A minibinder against a bacterial NlpC/P60 domain

The site on this bacterial NlpC/P60 domain-containing protein posed a problem of polar recognition. Built largely from loops, it presented arginines, serines, asparagines and exposed backbone, interspersed with a few nonpolar side chains. Such groups are already well served by water, and a binder that covers them has to supply partners in return.

The target sequence: MSKVKLDGYLNKHISEICGVGYNKNSDNHCAHFVSHVLGLNFGYTCGMMVHSSQSAGSIRVQEIFPKCKQVGSWDTLNDSLECGLVFITRASNVNIQDKTMLNVPRKHVGIFYGKDIKKVWHYSNSRNRVVSQSIEEFSYHYRAPDNALFWGSFPEGIRL

The starting binder, of 83 residues: MIPDGDRLFLAAELPNGDYLLYSVPASEAVSPDDVDPSKYPPITVSEKLLSVDEYDNVKYRDGDREIKVLELDGDVVLRNPFR

Backbone model:
Amino acid sequence: MSKVKLDGYLNKHISEICGVGYNKNSDNHCAHFVSHVLGLNFGYTCGMMVHSSQSAGSIRVQEIFPKCKQVGSWDTLNDSLECGLVFITRASNVNIQDKTMLNVPRKHVGIFYGKDIKKVWHYSNSRNRVVSQSIEEFSYHYRAPDNALFWGSFPEGIRL
Amino acid sequence: MIPDGDRLFLAAELPNGDYLLYSVPASEAVSPDDVDPSKYPPITVSEKLLSVDEYDNVKYRDGDREIKVLELDGDVVLRNPFR
Repeated sequence: MSKVKLDGYLNKHISEICGVGYNKNSDNHCAHFVSHVLGLNFGYTCGMMVHSSQSAGSIRVQEIFPKCKQVGSWDTLNDSLECGLVFITRASNVNIQDKTMLNVPRKHVGIFYGKDIKKVWHYSNSRNRVVSQSIEEFSYHYRAPDNALFWGSFPEGIRL
Repeated sequence: MIPDGDRLFLAAELPNGDYLLYSVPASEAVSPDDVDPSKYPPITVSEKLLSVDEYDNVKYRDGDREIKVLELDGDVVLRNPFR
């Protein structure tokens, strides 16, 4: 029922998702959304931003990427992986072998799902809500031609 | 409730990788359709002046100050009247 769960977030503002109050429109919520959906609690969290011991959401894209079980360039994605994380950033920001991503501008993350045709659910900071896009639409999240897509399988023990 | 007097700084990516930087009142709904260039003329800024803070927020270096900036989605930039 992963698509039904993901579609339940569509058009929601981050304040309808995050219970601890880290919800300003001026803040970056792409990792924040993903982390609340998946229950990711690595590194710096939304709870730390508001001094809550109940934090449940990682907020840094570059801290989520190394926690994926496996990562790769999008063109290496096995069709059998129907659900996972998709990242867009400059190709030079990513070392697949080391599973690292640099802490620099132009980093975005979403959740992909689909058997034949994959779509991406992600938080659009520009629109201040959750949206879904085709992979092609998501590939235009950044304009410069040196940006690339990367997949990541969910961290150990994590399922939709 | 958007606080009166707060500003949002929006960075619309250009194809060459630099940015148009807009400063708009936080009290206005900010999407490309709401940005009036005659009211909020942008400046062009080098991507070299952008950095990321410890909270994964993008900052623009304006002299000795760092200003929080929201990067606009690329498809939103395509609908910007300055593209």

All structures and binding outcomes described here were computed, and none was measured. Each mutant was made from, and compared with, the best design so far, called the template.

1. D73E lengthened a binder loop residue that hydrogen-bonded to target S124 and S126, formed a salt bridge with R127 and lay against H141. The mutant ranked worse in the prediction and was set aside. Glutamate kept the salt bridge and a similar local network, but binder D56 and N57 lost hydrogen bonds to target N28, and D56 its bond to V61. The extra methylene may have been accommodated by shifting the binder, at a cost elsewhere.

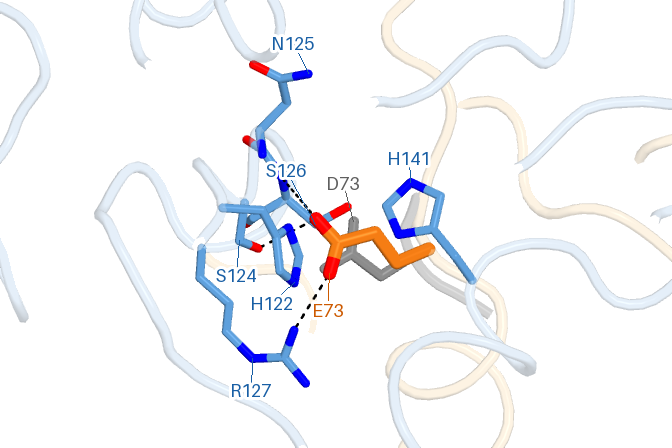
D73E beside target S124, S126, R127 and H141, with the old side chain gray, the new one orange and target residues blue. Here and below, any dashes link polar atoms that lie close in one sampled model; the text goes by what most predictions agree on, which may be fewer bonds.

2. D73R reversed the charge of the same aspartate, the partner of target S124, S126 and R127. Computed binding went down sharply, and the template stayed. No reliable binding arrangement emerged, probably because a long cation could not replace a compact hydrogen-bond acceptor next to a target arginine.

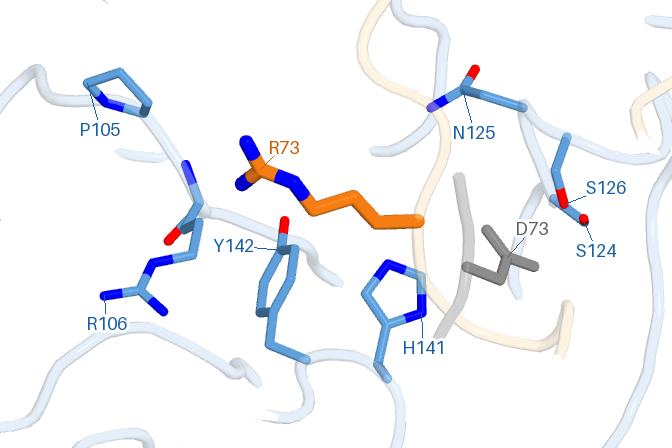
D73R with target R106, S124, S126 and H141.

3. K68R/L72N changed a binder strand lysine, which touched target S26 and paired with D27, and a loop leucine resting against target S126. The mutant scored far below the template and was dropped. The complex could not be modelled with confidence, leaving open whether the bulkier cation or the loss of a nonpolar side chain was responsible.

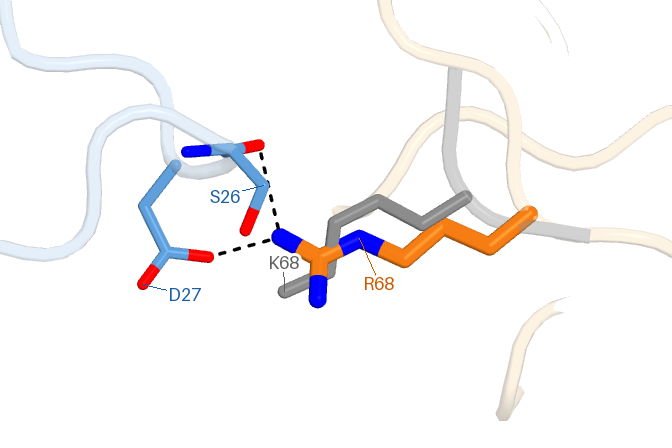
K68R with target S26 and D27.

4. D73H put an imidazole in place of the carboxylate that engaged target S124, S126 and R127. This was computed to be strongly unfavorable and was not kept. The binder's placement became uncertain. Together, the substitutions at this position suggested a need for both negative charge and short reach.

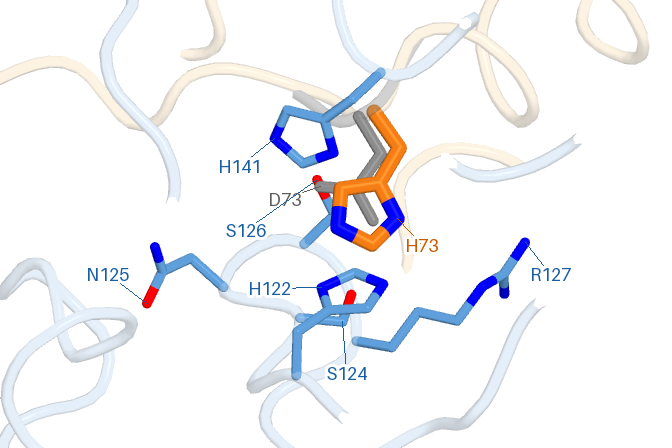
D73H with target S124, S126, R127 and H141.

5. D53S/E71M replaced a binder strand aspartate that grazed target N103 and a loop glutamate that hydrogen-bonded to the backbone of target R106. The pair came out far behind in the prediction and was discarded. No dependable complex was obtained. Methionine would be a poor substitute for that hydrogen-bond acceptor, although a cost from D53S could not be excluded.

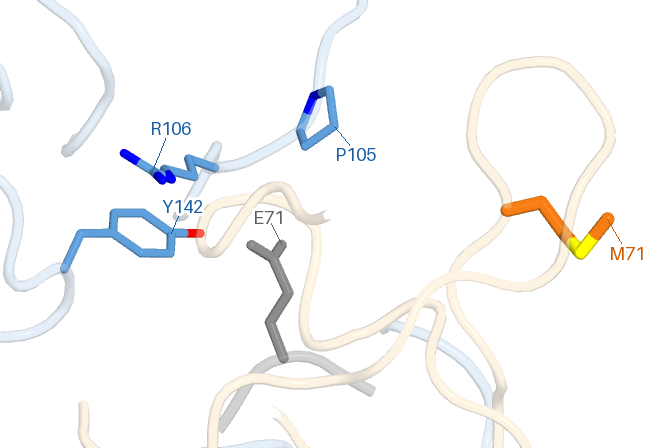
E71M, laid onto the earlier design's pose, with target P105, R106 and Y142.

6. E47K reversed the charge of a binder loop residue that formed salt bridges with target R90 and R106. The mutant scored below the template, which was retained. Lysine made only glancing contact with R90, and the likely cost was the exchange of attractive ion pairs for a cation near both arginines.

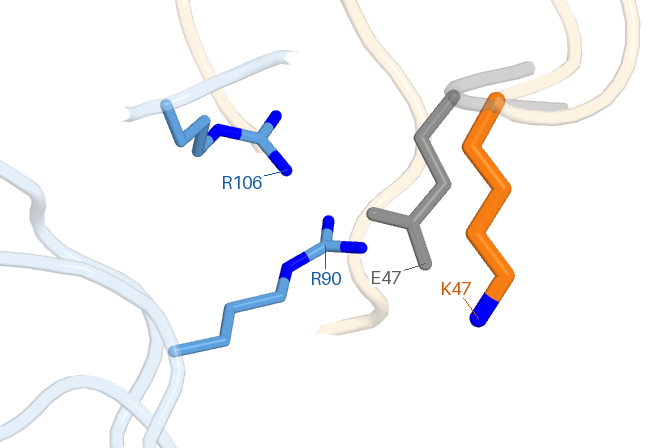
E47K with target R90 and R106.

7. V30P/P32A altered a binder loop in which the valine brushed target S126 and the proline had no consistent partner. The mutant ranked better in the prediction and became the template. P30 lay against target N25, and the backbone of A32 hydrogen-bonded to that of target S126. Moving the proline freed an amide NH at position 32 and may have shaped the loop for this pairing, but neither mutation was tested alone.

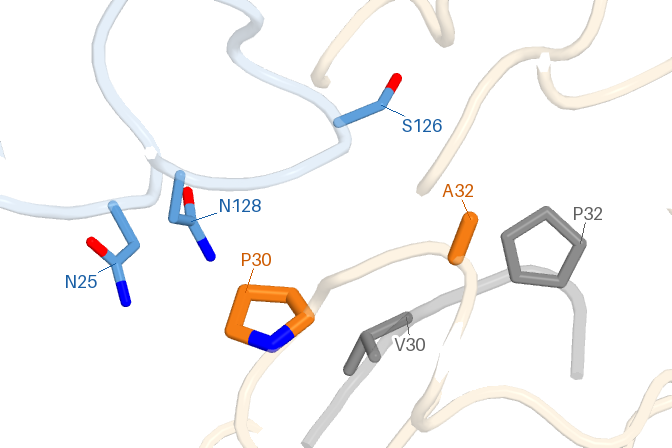
V30P/P32A with target N25, S126 and N128.

8. E13L/D73E combined the longer acid at the target's S124–R127 loop with a change in the binder's first strand. There E13 had formed a salt bridge with target R106, touched Y142, and hydrogen-bonded to R143 and A144. Computed binding went down steeply, and the pair was rejected. L13 kept nonpolar contact with R106, Y142 and A144 but none of the polar bonds, and binder G17 and Y19 lost their hydrogen bonds to R106. E73 bonded much as in mutant 1. Since D73E had been unfavorable alone, the loss could not be assigned simply to leucine.

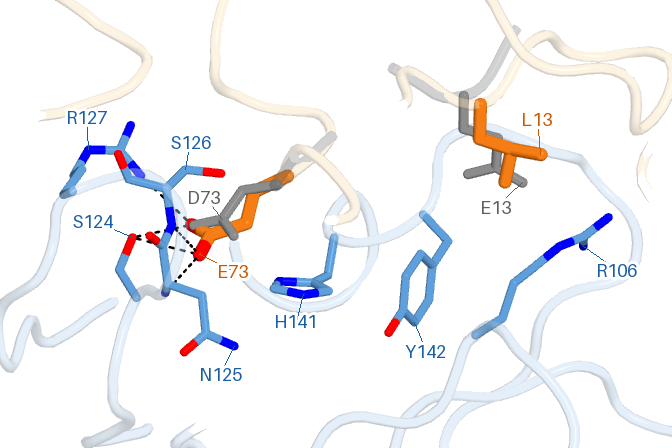
E13L/D73E with target R106, S124, S126, R127 and Y142.

9. V52L/G74D enlarged a binder strand valine that sat against target N103, V104 and P105, and a helix glycine whose backbone hydrogen-bonded to that of target H141. The mutant ranked far worse in the prediction and was abandoned. It gave no trustworthy model of the complex. Crowding at either position was plausible.

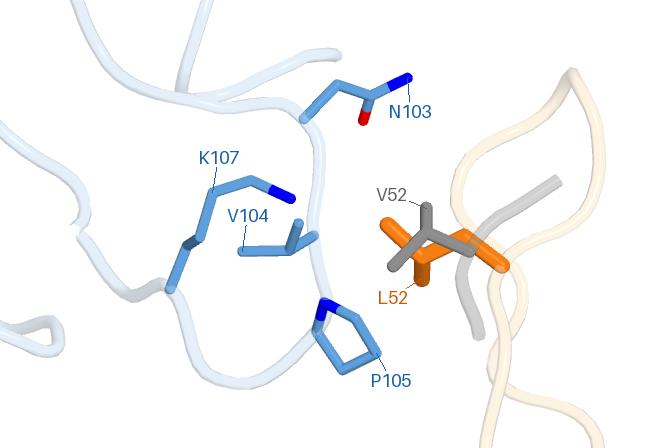
V52L with target N103, V104, P105 and K107.

10. E13L/Y55R again removed the glutamate that bonded to target R106, R143 and A144, this time along with a binder loop tyrosine lying against target Y44 and M49. The mutant came out ahead in the prediction and was adopted as the template. R55 formed a salt bridge with target D27, hydrogen-bonded to the M49 backbone and lay against Y22 and M49. Nearby, binder N57 gained contact with D27, and K68 a hydrogen bond to target S26. L13 behaved as in mutant 8, with the same losses at binder G17 and Y19. Arginine's reach toward D27 offered a plausible explanation, though its contribution was not isolated.

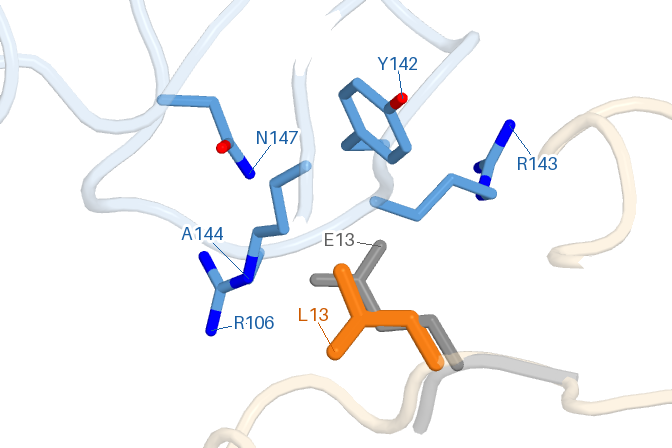
E13L with target R106, Y142, R143 and A144.

11. V52E/R55N replaced the valine against target N103–P105 and the arginine that engaged target Y22, D27 and M49. The combination was computed to be highly unfavorable, and the template stood. E52 gained a salt bridge with target K107, while N55 touched M49 and I59 and hydrogen-bonded to R60. The ion pair from position 55 to D27 disappeared, as did the bond from binder K68 to target S26. The new polar contacts apparently did not repay those losses or the cost of placing a charge against V104 and P105.

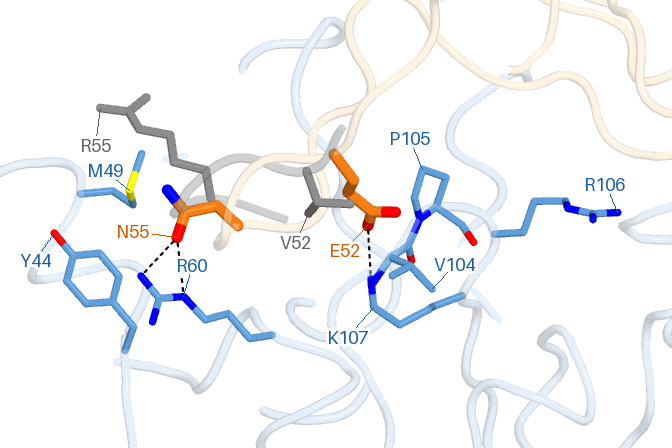
V52E/R55N with target M49, R60, V104, P105 and K107.

12. G74D, now alone, added a side chain to the glycine whose backbone paired with target H141. The mutant scored far below the template and was not retained. Aspartate touched target Y140, H141 and R143, and binder V76 reached S126, but the backbone bond was gone. Farther away, binder R55 lost target Y22 and D27, and D56 lost its bond to N28. The added bulk seemed to have displaced the binder.

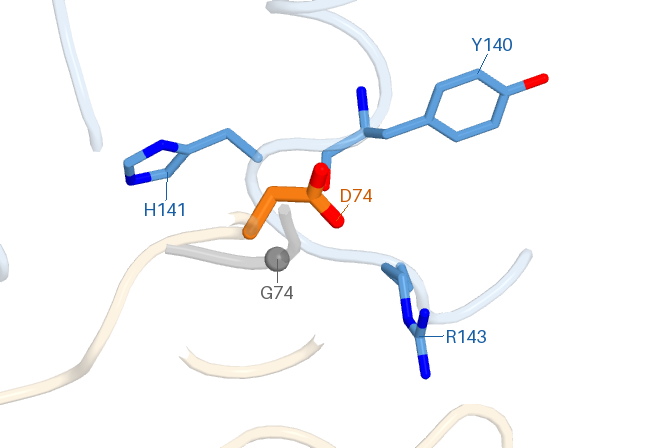
G74D with target Y140, H141 and R143.

13. E71D shortened the binder glutamate that hydrogen-bonded to the backbone of target R106. Computed binding went down markedly, so glutamate stayed. The model could no longer place the binder reliably. With the charge unchanged, the likeliest explanation was that aspartate fell short of the backbone amide.

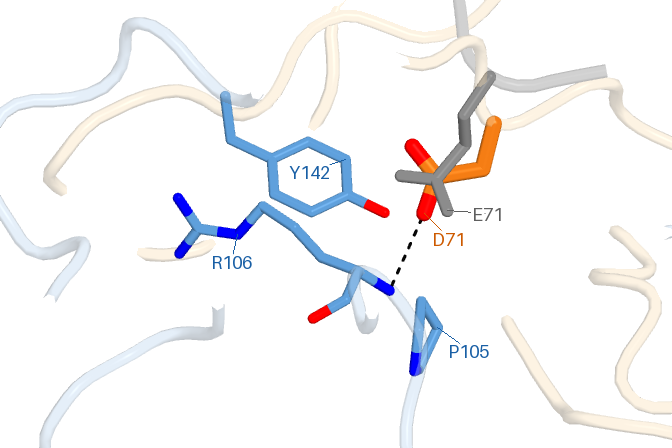
E71D with target P105, R106 and Y142.

14. A29V/G74D changed a binder loop alanine with no lasting target contact, together with the glycine paired to target H141. The mutant came out far behind in the prediction and was set aside. V29 only skimmed target S26. D74 this time kept the H141 backbone bond, touched H141, Y142 and R143, and hydrogen-bonded to the R143 backbone. These contacts did not explain the result, but every mutant carrying G74D had fared poorly, consistent with a preference for glycine.

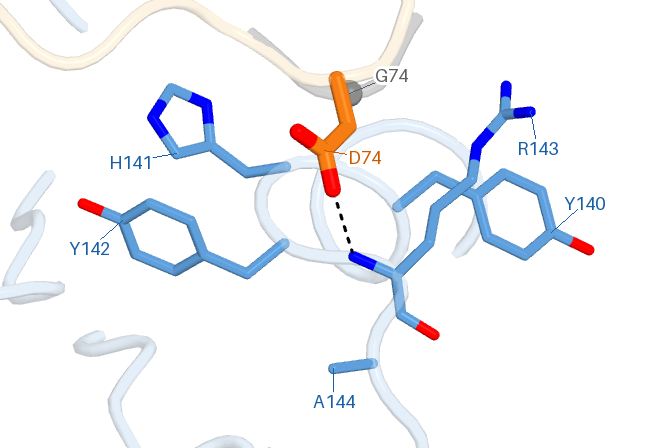
G74D with target H141, Y142 and R143.

15. D33A trimmed a binder loop aspartate that made only marginal contact with target R127. The mutant scored above the template and replaced it. A33 settled against target S126 and formed a backbone-to-backbone hydrogen bond with it. Binder S31 also bonded to the S126 backbone and touched R127, while L78 gained contact with target R143. Removing a poorly engaged carboxylate probably let the loop approach more closely, a gain that charge complementarity alone would not have suggested.

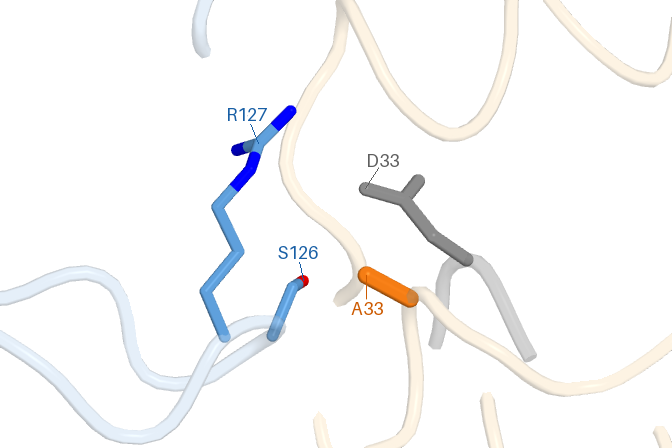
D33A with target S126 and R127.

16. R55K/N57L altered the arginine that engaged target Y22, D27 and M49, and a binder strand asparagine that hydrogen-bonded to target D27 and the N28 backbone. The pair ranked far worse in the prediction and was discarded. No convincing complex was modelled. Lysine kept the charge without the guanidinium's spread of donors, and leucine's side chain could not hydrogen-bond, so either might have been responsible.

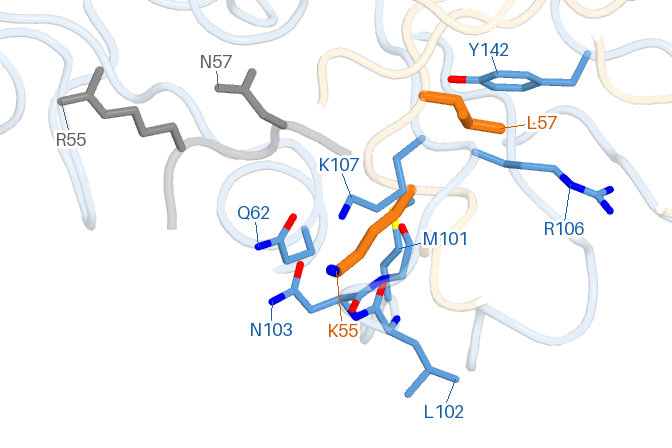
R55K/N57L, laid onto the earlier design's pose, with target Q62, N103, V104 and K107.

17. E47Q/L70E neutralized the binder's partner for target R90 and R106 and put a charge on a loop position where leucine had rested against target N125. This was computed to be very unfavorable, and the template was unchanged. The binding geometry was left unresolved. Lost salt bridges would agree with mutant 6, but the cost of covering a new carboxylate could also have contributed.

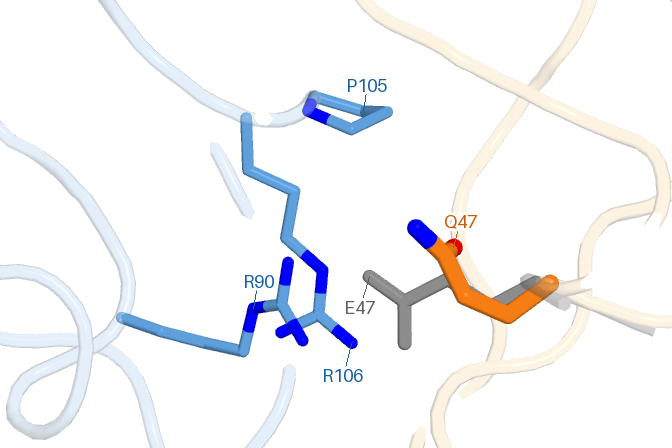
E47Q, laid onto the earlier design's pose, with target R90, P105 and R106.

18. R55Y/N57A restored the original tyrosine and truncated the asparagine, replacing side chains that both bonded to target D27. The mutant scored below the template and was not carried forward. Y55 returned to target Y44 and M49, and A57 had no steady partner. Binder D56 lost its hydrogen bonds to target N28 and V61, and K68 its bond to S26. The polar contacts here appeared to support one another, although the two mutations could not be weighed separately.

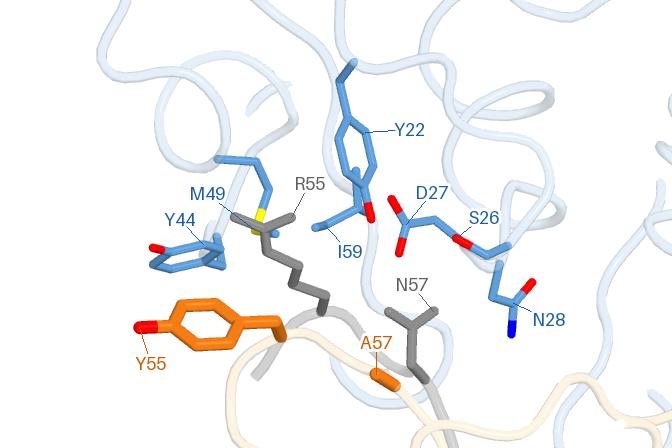
R55Y/N57A with target Y22, D27, N28, Y44 and M49.

The best design was mutant 15, which carried E13L/V30P/P32A/D33A/Y55R relative to the start. It ranked far better than the starting binder, and its interface was predicted with confidence.

Its sequence: MIPDGDRLFLAALLPNGDYLLYSVPASEAPSAADVDPSKYPPITVSEKLLSVDERDNVKYRDGDREIKVLELDGDVVLRNPFR

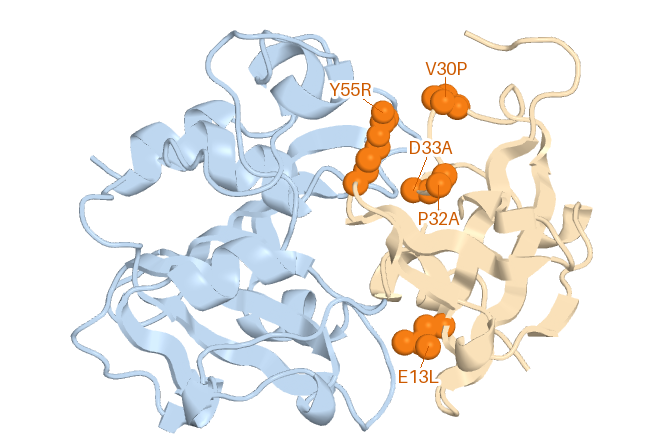
The final complex, with the target pale blue, the binder pale orange and the side chains that differ from the start as orange spheres.

The predictions favored acids matched in length to their partners: binder D73 at target S124, S126 and R127, the longer E71 at the R106 backbone, and E47 between R90 and R106. They also favored close backbone pairing, with G74 against target H141 and alanines at binder positions 32 and 33, following P30, against target S126.

Around target S26, D27 and N28, the preferred designs carried a polar network of binder R55, D56, N57 and K68, with D56 also pairing with target K107. Nonpolar contact came from binder V52 against target V104 and P105, L70 against N125, and L13 against R106, Y142 and A144. The evidence for these side chains came from paired mutations or modelled contacts, and was less direct.

The changes to avoid, as computed, were reversing the charge at binder position 47 or 73, lengthening D73 or replacing it with histidine, shortening E71, and putting aspartate at 74. An acid was not favored merely for being near a target arginine, since alanine outranked aspartate at binder position 33.